A binder for this site on RimI, the ribosomal protein S18 acetylase from Bacillales, faces a mixed surface. Prolines, isoleucines and leucines lie among acidic and other polar side chains, so covering the nonpolar patches means dealing with neighbours that are costly to strip of water. All structures here are computer models, and every effect on binding is predicted from them, not measured.

Target sequence: MIKKIDIKNETIAEELLKLQLLSYNVEAELIDFYEIPPLKDTIKTLQQCDEIFYGHYEQDGELSGVISIKVEKNVLDIHRLMVHPKHFRKGIANMLLAFVEGSEKEIDKIIVSTGTKNTPAVRFYEINGFSKTGETRITEQLSLTSFIKILH

Starting 64-residue minibinder: QEEEIELEEIAPIPVKLPDNPDVEYVVLYLRIKNGKVSWVYVLKDKDGNPLMRILWGNIYWEEQ

Modelled complex:
């Protein structure tokens, strides 16, 4: 079940931050770089980021995945996509992506960036119809690959 | 659409980038704009001048 997260609720934000730290530590290990924003967030910064959060919930009410977005004009900007490590390979990331793509009206395109060395994420976006638009080097260890998906 | 930008230094990281040799270090900032926060990496030269800004969440050049 996918539903909008009330990030202003502190208990919900704590649950989300716990998932975020678990998921993005996996990414940090894959890219060999730990100075990334998802590992620096607090409850307060999550509540003030002006992103829309959607959560995937298991039948027992466990939060197993989150996607966050911003929508500006006709562009859907994916800011976060995370899945609890114990729930990998259940198609949760695909379900979250499909949900936001289908629920936002008048979107012309979706954009997202991920660590270039995060090979699973890069493949995930490619399989889902995203095309690479560029690559940006930030440090010796961190490069970001940017993607776009044009919608019709 | 009032503009109010504050940057707080979080993680100054020395770097050597062959493709951008003027860059000496990167700082991760928490940017505050109209009460809303975002994270930005700022690539700086040896004198602390910003050379490039990379907003976390999407990648674009921001001219300021």
């Amino acid at each position: 079940m996918i539903k909008k997260i009330d990030i202003k609720n502190e208990t919900i934000a704590e649950e989300l931050l716990k998932l975020q730290l678990l998921s993005y530590n996996v990414e940090a290990e894959l890219i060999d770089f730990y100075e990334i924003p998802p590992l620096k967030d607090t409850i307060k910064t999550l509540q003030q980021c002006d992103e829309i959060f959607y959560g995937h919930y298991e039948q027992d009410g466990e939060l197993s995945g989150v996607i966050s977005i911003k929508v500006e004009k006709n562009v859907l900007d994916i800011h976060r996509l995370m899945v609890h490590p114990k729930h990998f390979r259940k198609g949760i990331a695909n379900m979250l992506l499909a949900f936001v793509e289908g629920s936002e009206k008048e979107i012309d395109k979706i954009i997202v960036s991920t660590g270039t060395k995060n090979t699973p994420a890069v493949r995930f976006y490619e399989i889902n119809g995203f095309s690479k638009t560029g690559e940006t080097r930030i440090t010796e260890q961190l490069s970001l690959t940017s993607f776009i998906k044009i919608l019709h | 659409q009032e503009e109010e930008i504050e940057l707080e230094e979080i993680a100054p990281i020395p770097v050597k980038l062959p493709d951008n040799p003027d860059v000496e270090y990167v700082v991760l900032y928490l940017r505050i704009k109209n009460g809303k926060v975002s994270w930005v990496y700022v690539l700086k030269d040896k004198d602390g001048n910003p050379l490039m800004r990379i907003l976390w969440g999407n990648i674009y050049w921001e001219e300021q």

A script picks the substitutions, all in the binder. Each round builds on the best design so far and is compared with it.

## Round 1

In p.Asp19Tyr + p.Asn58Asp, two binder loops change: Asp19 grazes target Arg137, and Asn58 hydrogen-bonds to target Asp77. The pair is predicted to be severely damaging. The variant cannot be placed reliably, so its contacts are unknown. Repulsion between the new carboxylate and target Asp77 is plausible, though the tyrosine may contribute.

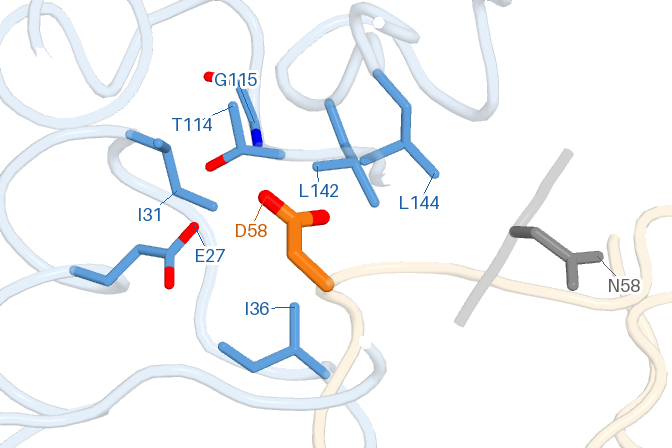
The p.Asn58Asp variant is laid onto the earlier pose, with the old side chain gray, the new one orange and target residues including Ile36, Thr114 and Leu144 blue. Here and below, any dashes link polar atoms that lie close in one sampled model; a bond that most other predictions lack is treated as absent in the text.

## Round 2

Next comes p.Ile59Val + p.Tyr60Gly. Binder loop residue Ile59 rests against target Ser113, Thr136 and Leu144, while its neighbour Tyr60 has no stable partner. The modelled interface improves, and both substitutions are kept. Val59 only brushes target Ser113 and Leu144, and binder Asn58 loses its bond to target Asp77. These losses do not explain the gain; perhaps the slimmer, more flexible loop fits with less strain.

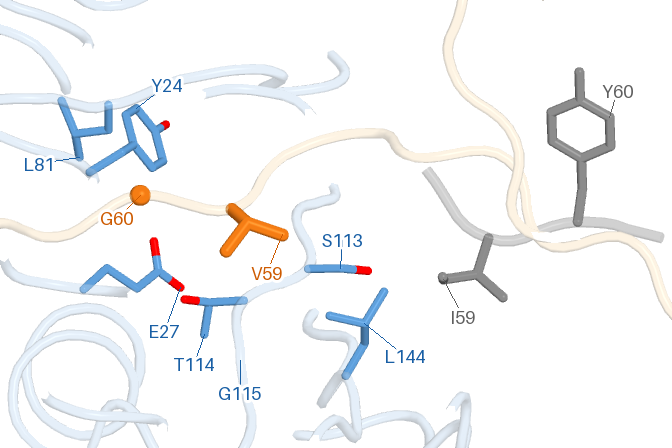
Target Ser113, Thr114 and Leu144 accompany p.Ile59Val + p.Tyr60Gly, with the old binder laid onto the new pose.

## Round 3

On binder strand 3, p.Lys36Ile + p.Tyr41Phe replaces a lysine salt-bridged to target Asp50 and a tyrosine that hydrogen-bonds to the target's Glu35 backbone and covers its Pro37, Ile138 and Leu142. The pair is predicted to be tolerated, but is not kept. Both polar bonds disappear while the packing at these positions persists, suggesting that neither bond is essential.

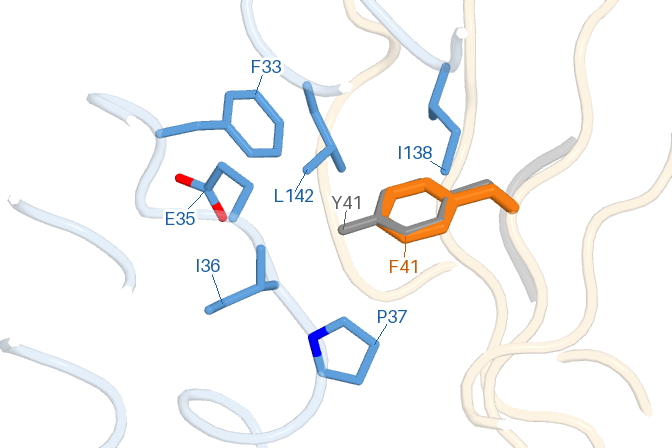
The p.Tyr41Phe site is shown with target Glu35, Pro37, Ile138 and Leu142.

## Round 4

The loop substitutions p.Trp56Tyr + p.Glu62Asp affect a tryptophan lying against target Ile36, Pro37, Pro38 and Leu144, and a glutamate with no lasting contact. Predicted affinity is lower. The tyrosine retains all those partners except Ile36, so its smaller ring probably covers the nonpolar patch less well.

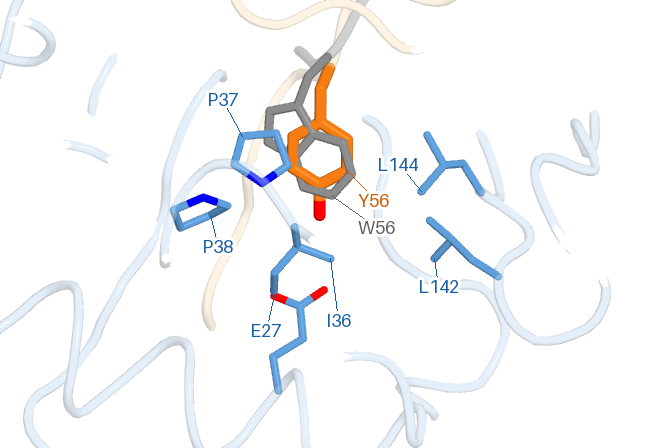
Target Ile36, Pro37, Pro38 and Leu144 are drawn around p.Trp56Tyr.

## Round 5

With p.Val37Ser + p.Tyr41Ala, strand 3 changes again. The valine contacts target Thr45, Gln48 and Cys49, bonding backbone to backbone with Gln48; the tyrosine meets target Glu35, Pro37, Ile138 and Leu142. This is predicted to diminish binding greatly, and no reliable arrangement emerges. Loss of nonpolar bulk is a likely cause, though the two effects cannot be separated.

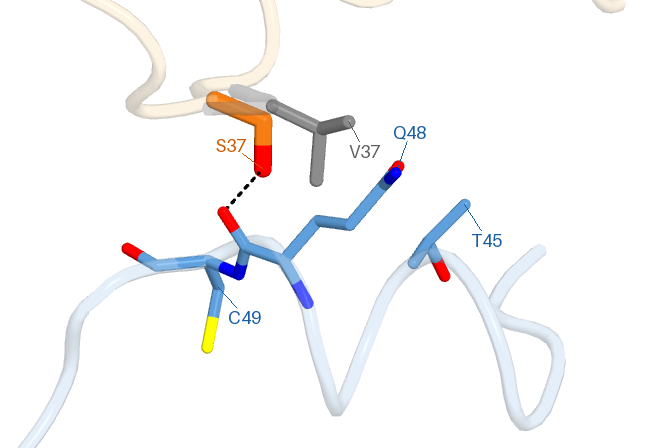
The p.Val37Ser site appears with target Thr45, Gln48 and Cys49.

## Round 6

Before p.Val26Phe + p.Val59Asn, binder Val26 on strand 2 sits against target Ile138 and Thr139, and binder Val59 skims target Ser113 and Leu144. The modelled interface deteriorates sharply. The phenylalanine trades target Ile138 for Phe33, and the asparagine meets target Ile111 and hydrogen-bonds to Ser113. The binder shifts, and its Lys16 backbone releases target Glu140. The larger ring may be pushing it out of position.

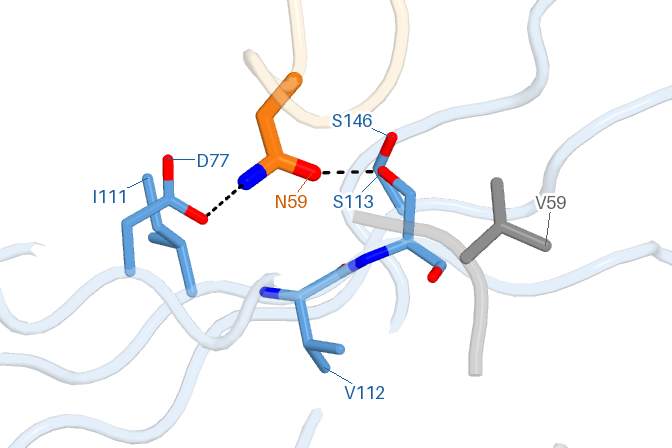
Target Ile111 and Ser113 are shown with p.Val59Asn, the old binder laid onto the new pose.

## Round 7

In p.Val15Ile + p.Glu63Tyr, the loop valine touches target Thr139, and the glutamate has no regular partner. The pair is predicted to be damaging. The isoleucine still meets Thr139, but the binder moves. The contacts offer no clear explanation.

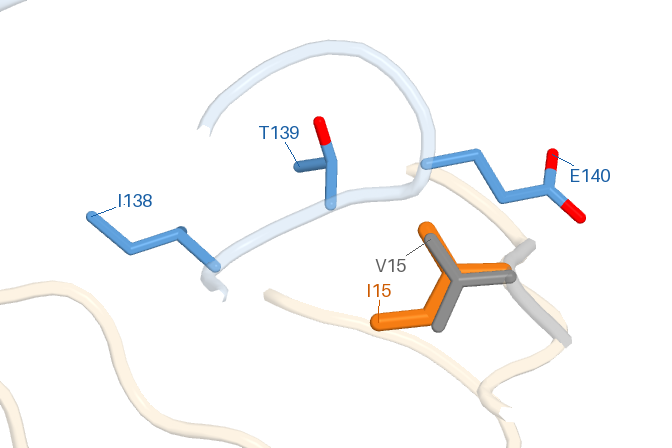
The p.Val15Ile site is drawn with target Ile138, Thr139 and Glu140.

## Round 8

Here p.Leu30Lys + p.Lys36Phe replaces a strand 2 leucine lying on target Thr45 and the lysine paired with target Asp50. Predicted affinity is higher, and both substitutions carry forward. Binder Lys30 hardly reaches Thr45, while Phe36 leans on Asp50 without a salt bridge. Binder Glu9 and Trp39 gain contacts with target Lys40 and Thr45, respectively, so the benefit may be indirect.

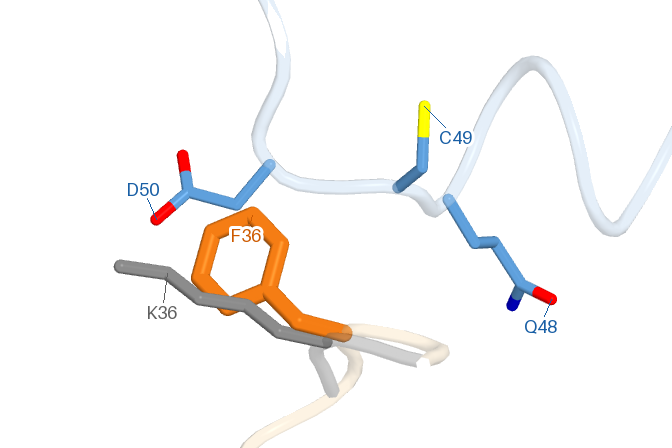
Target Gln48, Cys49 and Asp50 appear beside p.Lys36Phe.

## Round 9

The substitutions are p.Pro12Arg + p.Asn58Ser. Binder Pro12, on strand 1, makes no persistent contact, and Asn58 now only grazes target Asp77 and His79. The change is predicted to be advantageous and is kept. Binder Ser58 hydrogen-bonds to Asp77, while Arg12 finds no partner. Binder Ile10 and Ala11 take over contacts with target Lys40 and Glu35, and binder Trp39 loses its hydrogen bond to target Asp41. Either the serine's bond or a strand freed of proline could account for the gain.

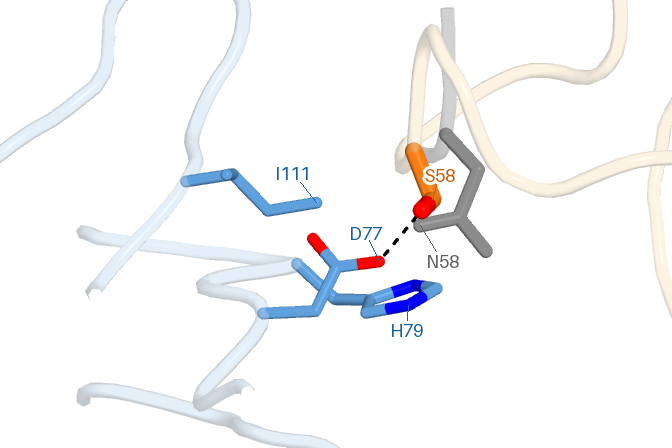
The p.Asn58Ser site is shown with target Asp77, His79 and Ile111.

## Round 10

In p.Phe36Lys + p.Met52Lys, the phenylalanine rests on target Asp50, and the strand 4 methionine has no stable contact. Predicted affinity is essentially unchanged, and neither is kept. Binder Lys36 restores the salt bridge, and Lys52 brushes target Thr136. The ion pair may only repay the cost of displacing water.

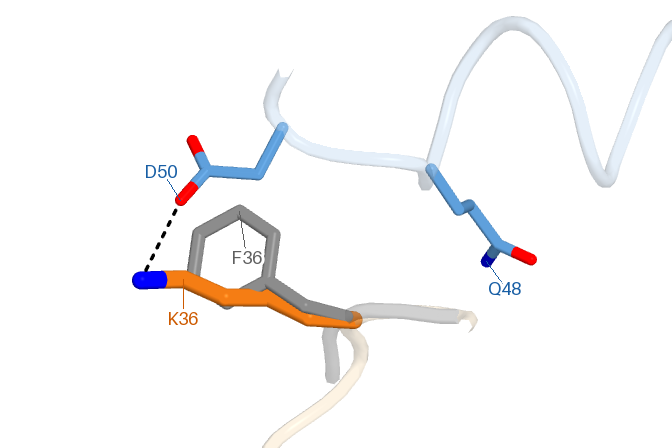
Target Gln48 and Asp50 are drawn with p.Phe36Lys.

## Round 11

The pair p.Ile32Thr + p.Phe36Lys changes a strand 2 isoleucine without a target partner and, again, the ring on target Asp50. It is predicted to be tolerated, leaving the best design so far in place. The threonine stays unengaged and the salt bridge returns, again apparently offering no advantage over the ring.

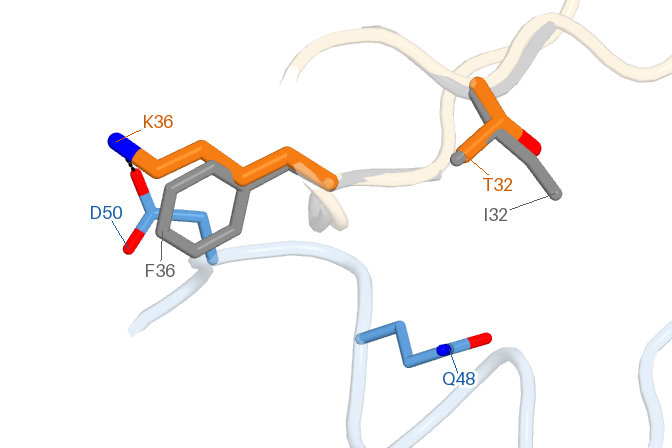
The pair p.Ile32Thr + p.Phe36Lys appears with target Gln48 and Asp50.

## Round 12

With p.Val37His + p.Ser58Tyr, the binder exchanges a valine against target Thr45 and Gln48 and the serine bonded to target Asp77. The modelled interface deteriorates. The histidine preserves the valine's contacts, backbone bond included, but the tyrosine merely skims Asp77. Binder Leu28 also leaves target Pro37. These losses may outweigh new hydrogen bonds elsewhere to target Asp41 and His79.

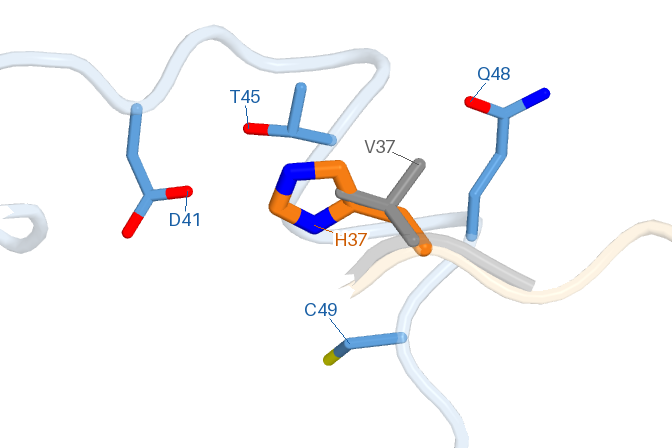
Target Asp41, Thr45, Gln48 and Cys49 surround p.Val37His.

## Round 13

Two loop residues change in p.Lys16Arg + p.Gly35His: the lysine bonds through its backbone to target Glu140, and the glycine lightly touches target Gln48. The modelled interface holds level, and the pair is set aside. Both contacts persist, as is reasonable for a backbone bond and a marginal touch.

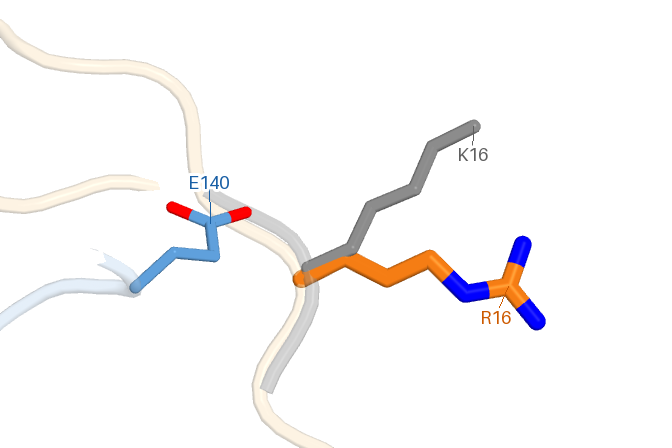
The p.Lys16Arg site is shown with target Glu140.

## Round 14

On strand 3, p.Phe36His + p.Val37Phe replaces the ring on target Asp50 and the valine on target Thr45 and Gln48. This is predicted to diminish binding. The histidine hydrogen-bonds to Asp50, and the new phenylalanine adds target Cys49, but the backbone bond to Gln48 is gone. The bulky ring may hold the two main chains apart.

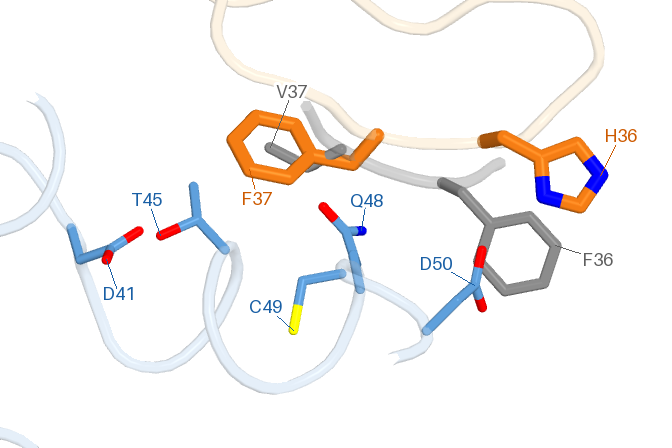
Target Thr45, Gln48, Cys49 and Asp50 accompany p.Phe36His + p.Val37Phe.

## Round 15

In p.Ile10Leu + p.Leu28Phe, the strand 1 isoleucine contacts target Lys40, and the strand 2 leucine contacts target Pro37. Predicted affinity is lower. Binder Leu10 keeps its partner, and Phe28 spreads across target Glu35, Ile36, Pro37 and Lys40. The added contacts do not explain the decline, although crowding is possible.

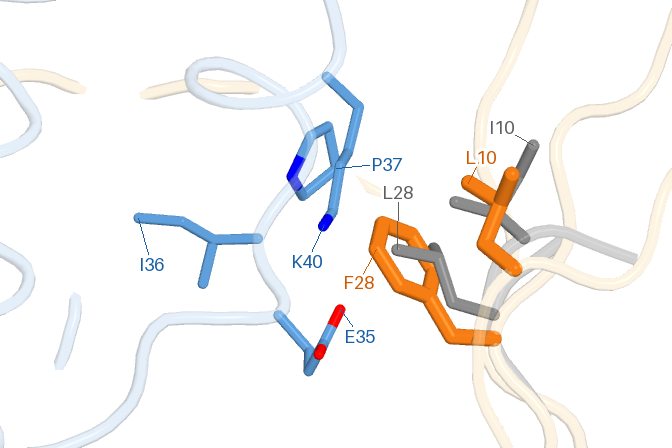
The pair p.Ile10Leu + p.Leu28Phe is drawn with target Glu35, Ile36, Pro37 and Lys40.

## Round 16

The substitutions p.Lys30Leu + p.Phe36Lys reverse round 8, replacing the lysine grazing target Thr45 and the ring on target Asp50. The reversal is predicted to be tolerated, but is not adopted. Packing against Thr45 and the salt bridge return, as does the hydrogen bond from binder Trp39 to target Asp41. The earlier gain may therefore depend on the surrounding sequence.

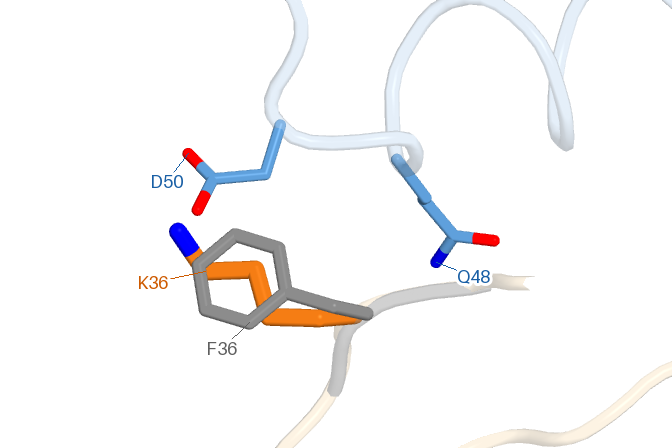
Target Gln48 and Asp50 appear beside p.Phe36Lys.

## Round 17

In p.Val26Ile + p.Leu43Val, the valine sits against target Ile138 and Thr139, and the strand 3 leucine brushes target Arg137 and Ile138. Predicted affinity is much lower. Binder Ile26 retains only Ile138, and Val43 has no lasting contact. The binder shifts, its Lys16 losing the bond to target Glu140 and its Tyr41 leaving target Leu142. The resemblance to round 6 suggests limited room at binder position 26, though neither round isolates it.

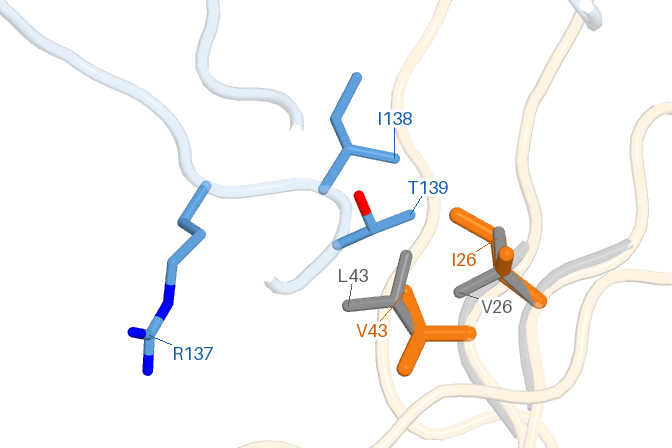
Target Arg137, Ile138 and Thr139 are shown with p.Val26Ile + p.Leu43Val.

## The resulting design

The best design overall comes from round 9 and carries p.Pro12Arg + p.Leu30Lys + p.Lys36Phe + p.Asn58Ser + p.Ile59Val + p.Tyr60Gly. Its interface is modelled with confidence, and its predicted affinity is far higher than the starting design's.

Final sequence: QEEEIELEEIARIPVKLPDNPDVEYVVLYKRIKNGFVSWVYVLKDKDGNPLMRILWGSVGWEEQ

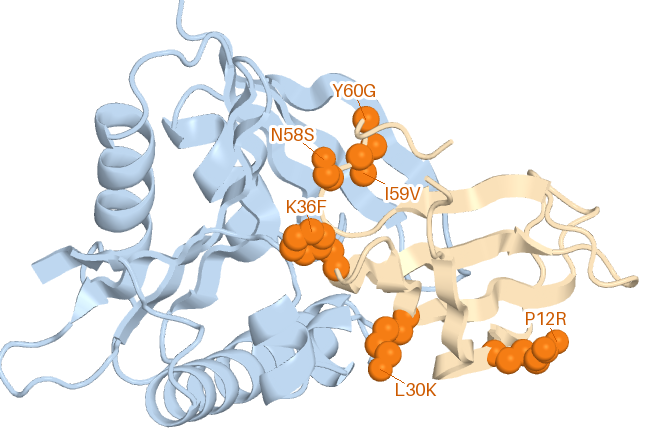
The whole final complex shows the target in pale blue, the binder in pale orange and the side chains that differ from the start as orange spheres.

## What the target wants

Because substitutions come in pairs, preferences at single positions are inferences. The predictions favor a nonpolar centre, with binder Leu28, Trp39, Tyr41 and Trp56 gathered around target Pro37, and binder Val26 and Ile54 against target Ile138. Binder position 41 accepts tyrosine or phenylalanine, while position 56 appears to prefer tryptophan.

Around this centre, they favor backbone hydrogen bonds from binder positions 16 and 37 to target Glu140 and Gln48, and a small donor such as serine at binder position 58 facing target Asp77, followed by small loop residues. Binder position 36 is permissive, and its salt bridge is optional. The changes to avoid in the binder are extra bulk at positions 15, 26, 28 and 37, an acid or large ring at 58, and shrinking 37 and 41 together.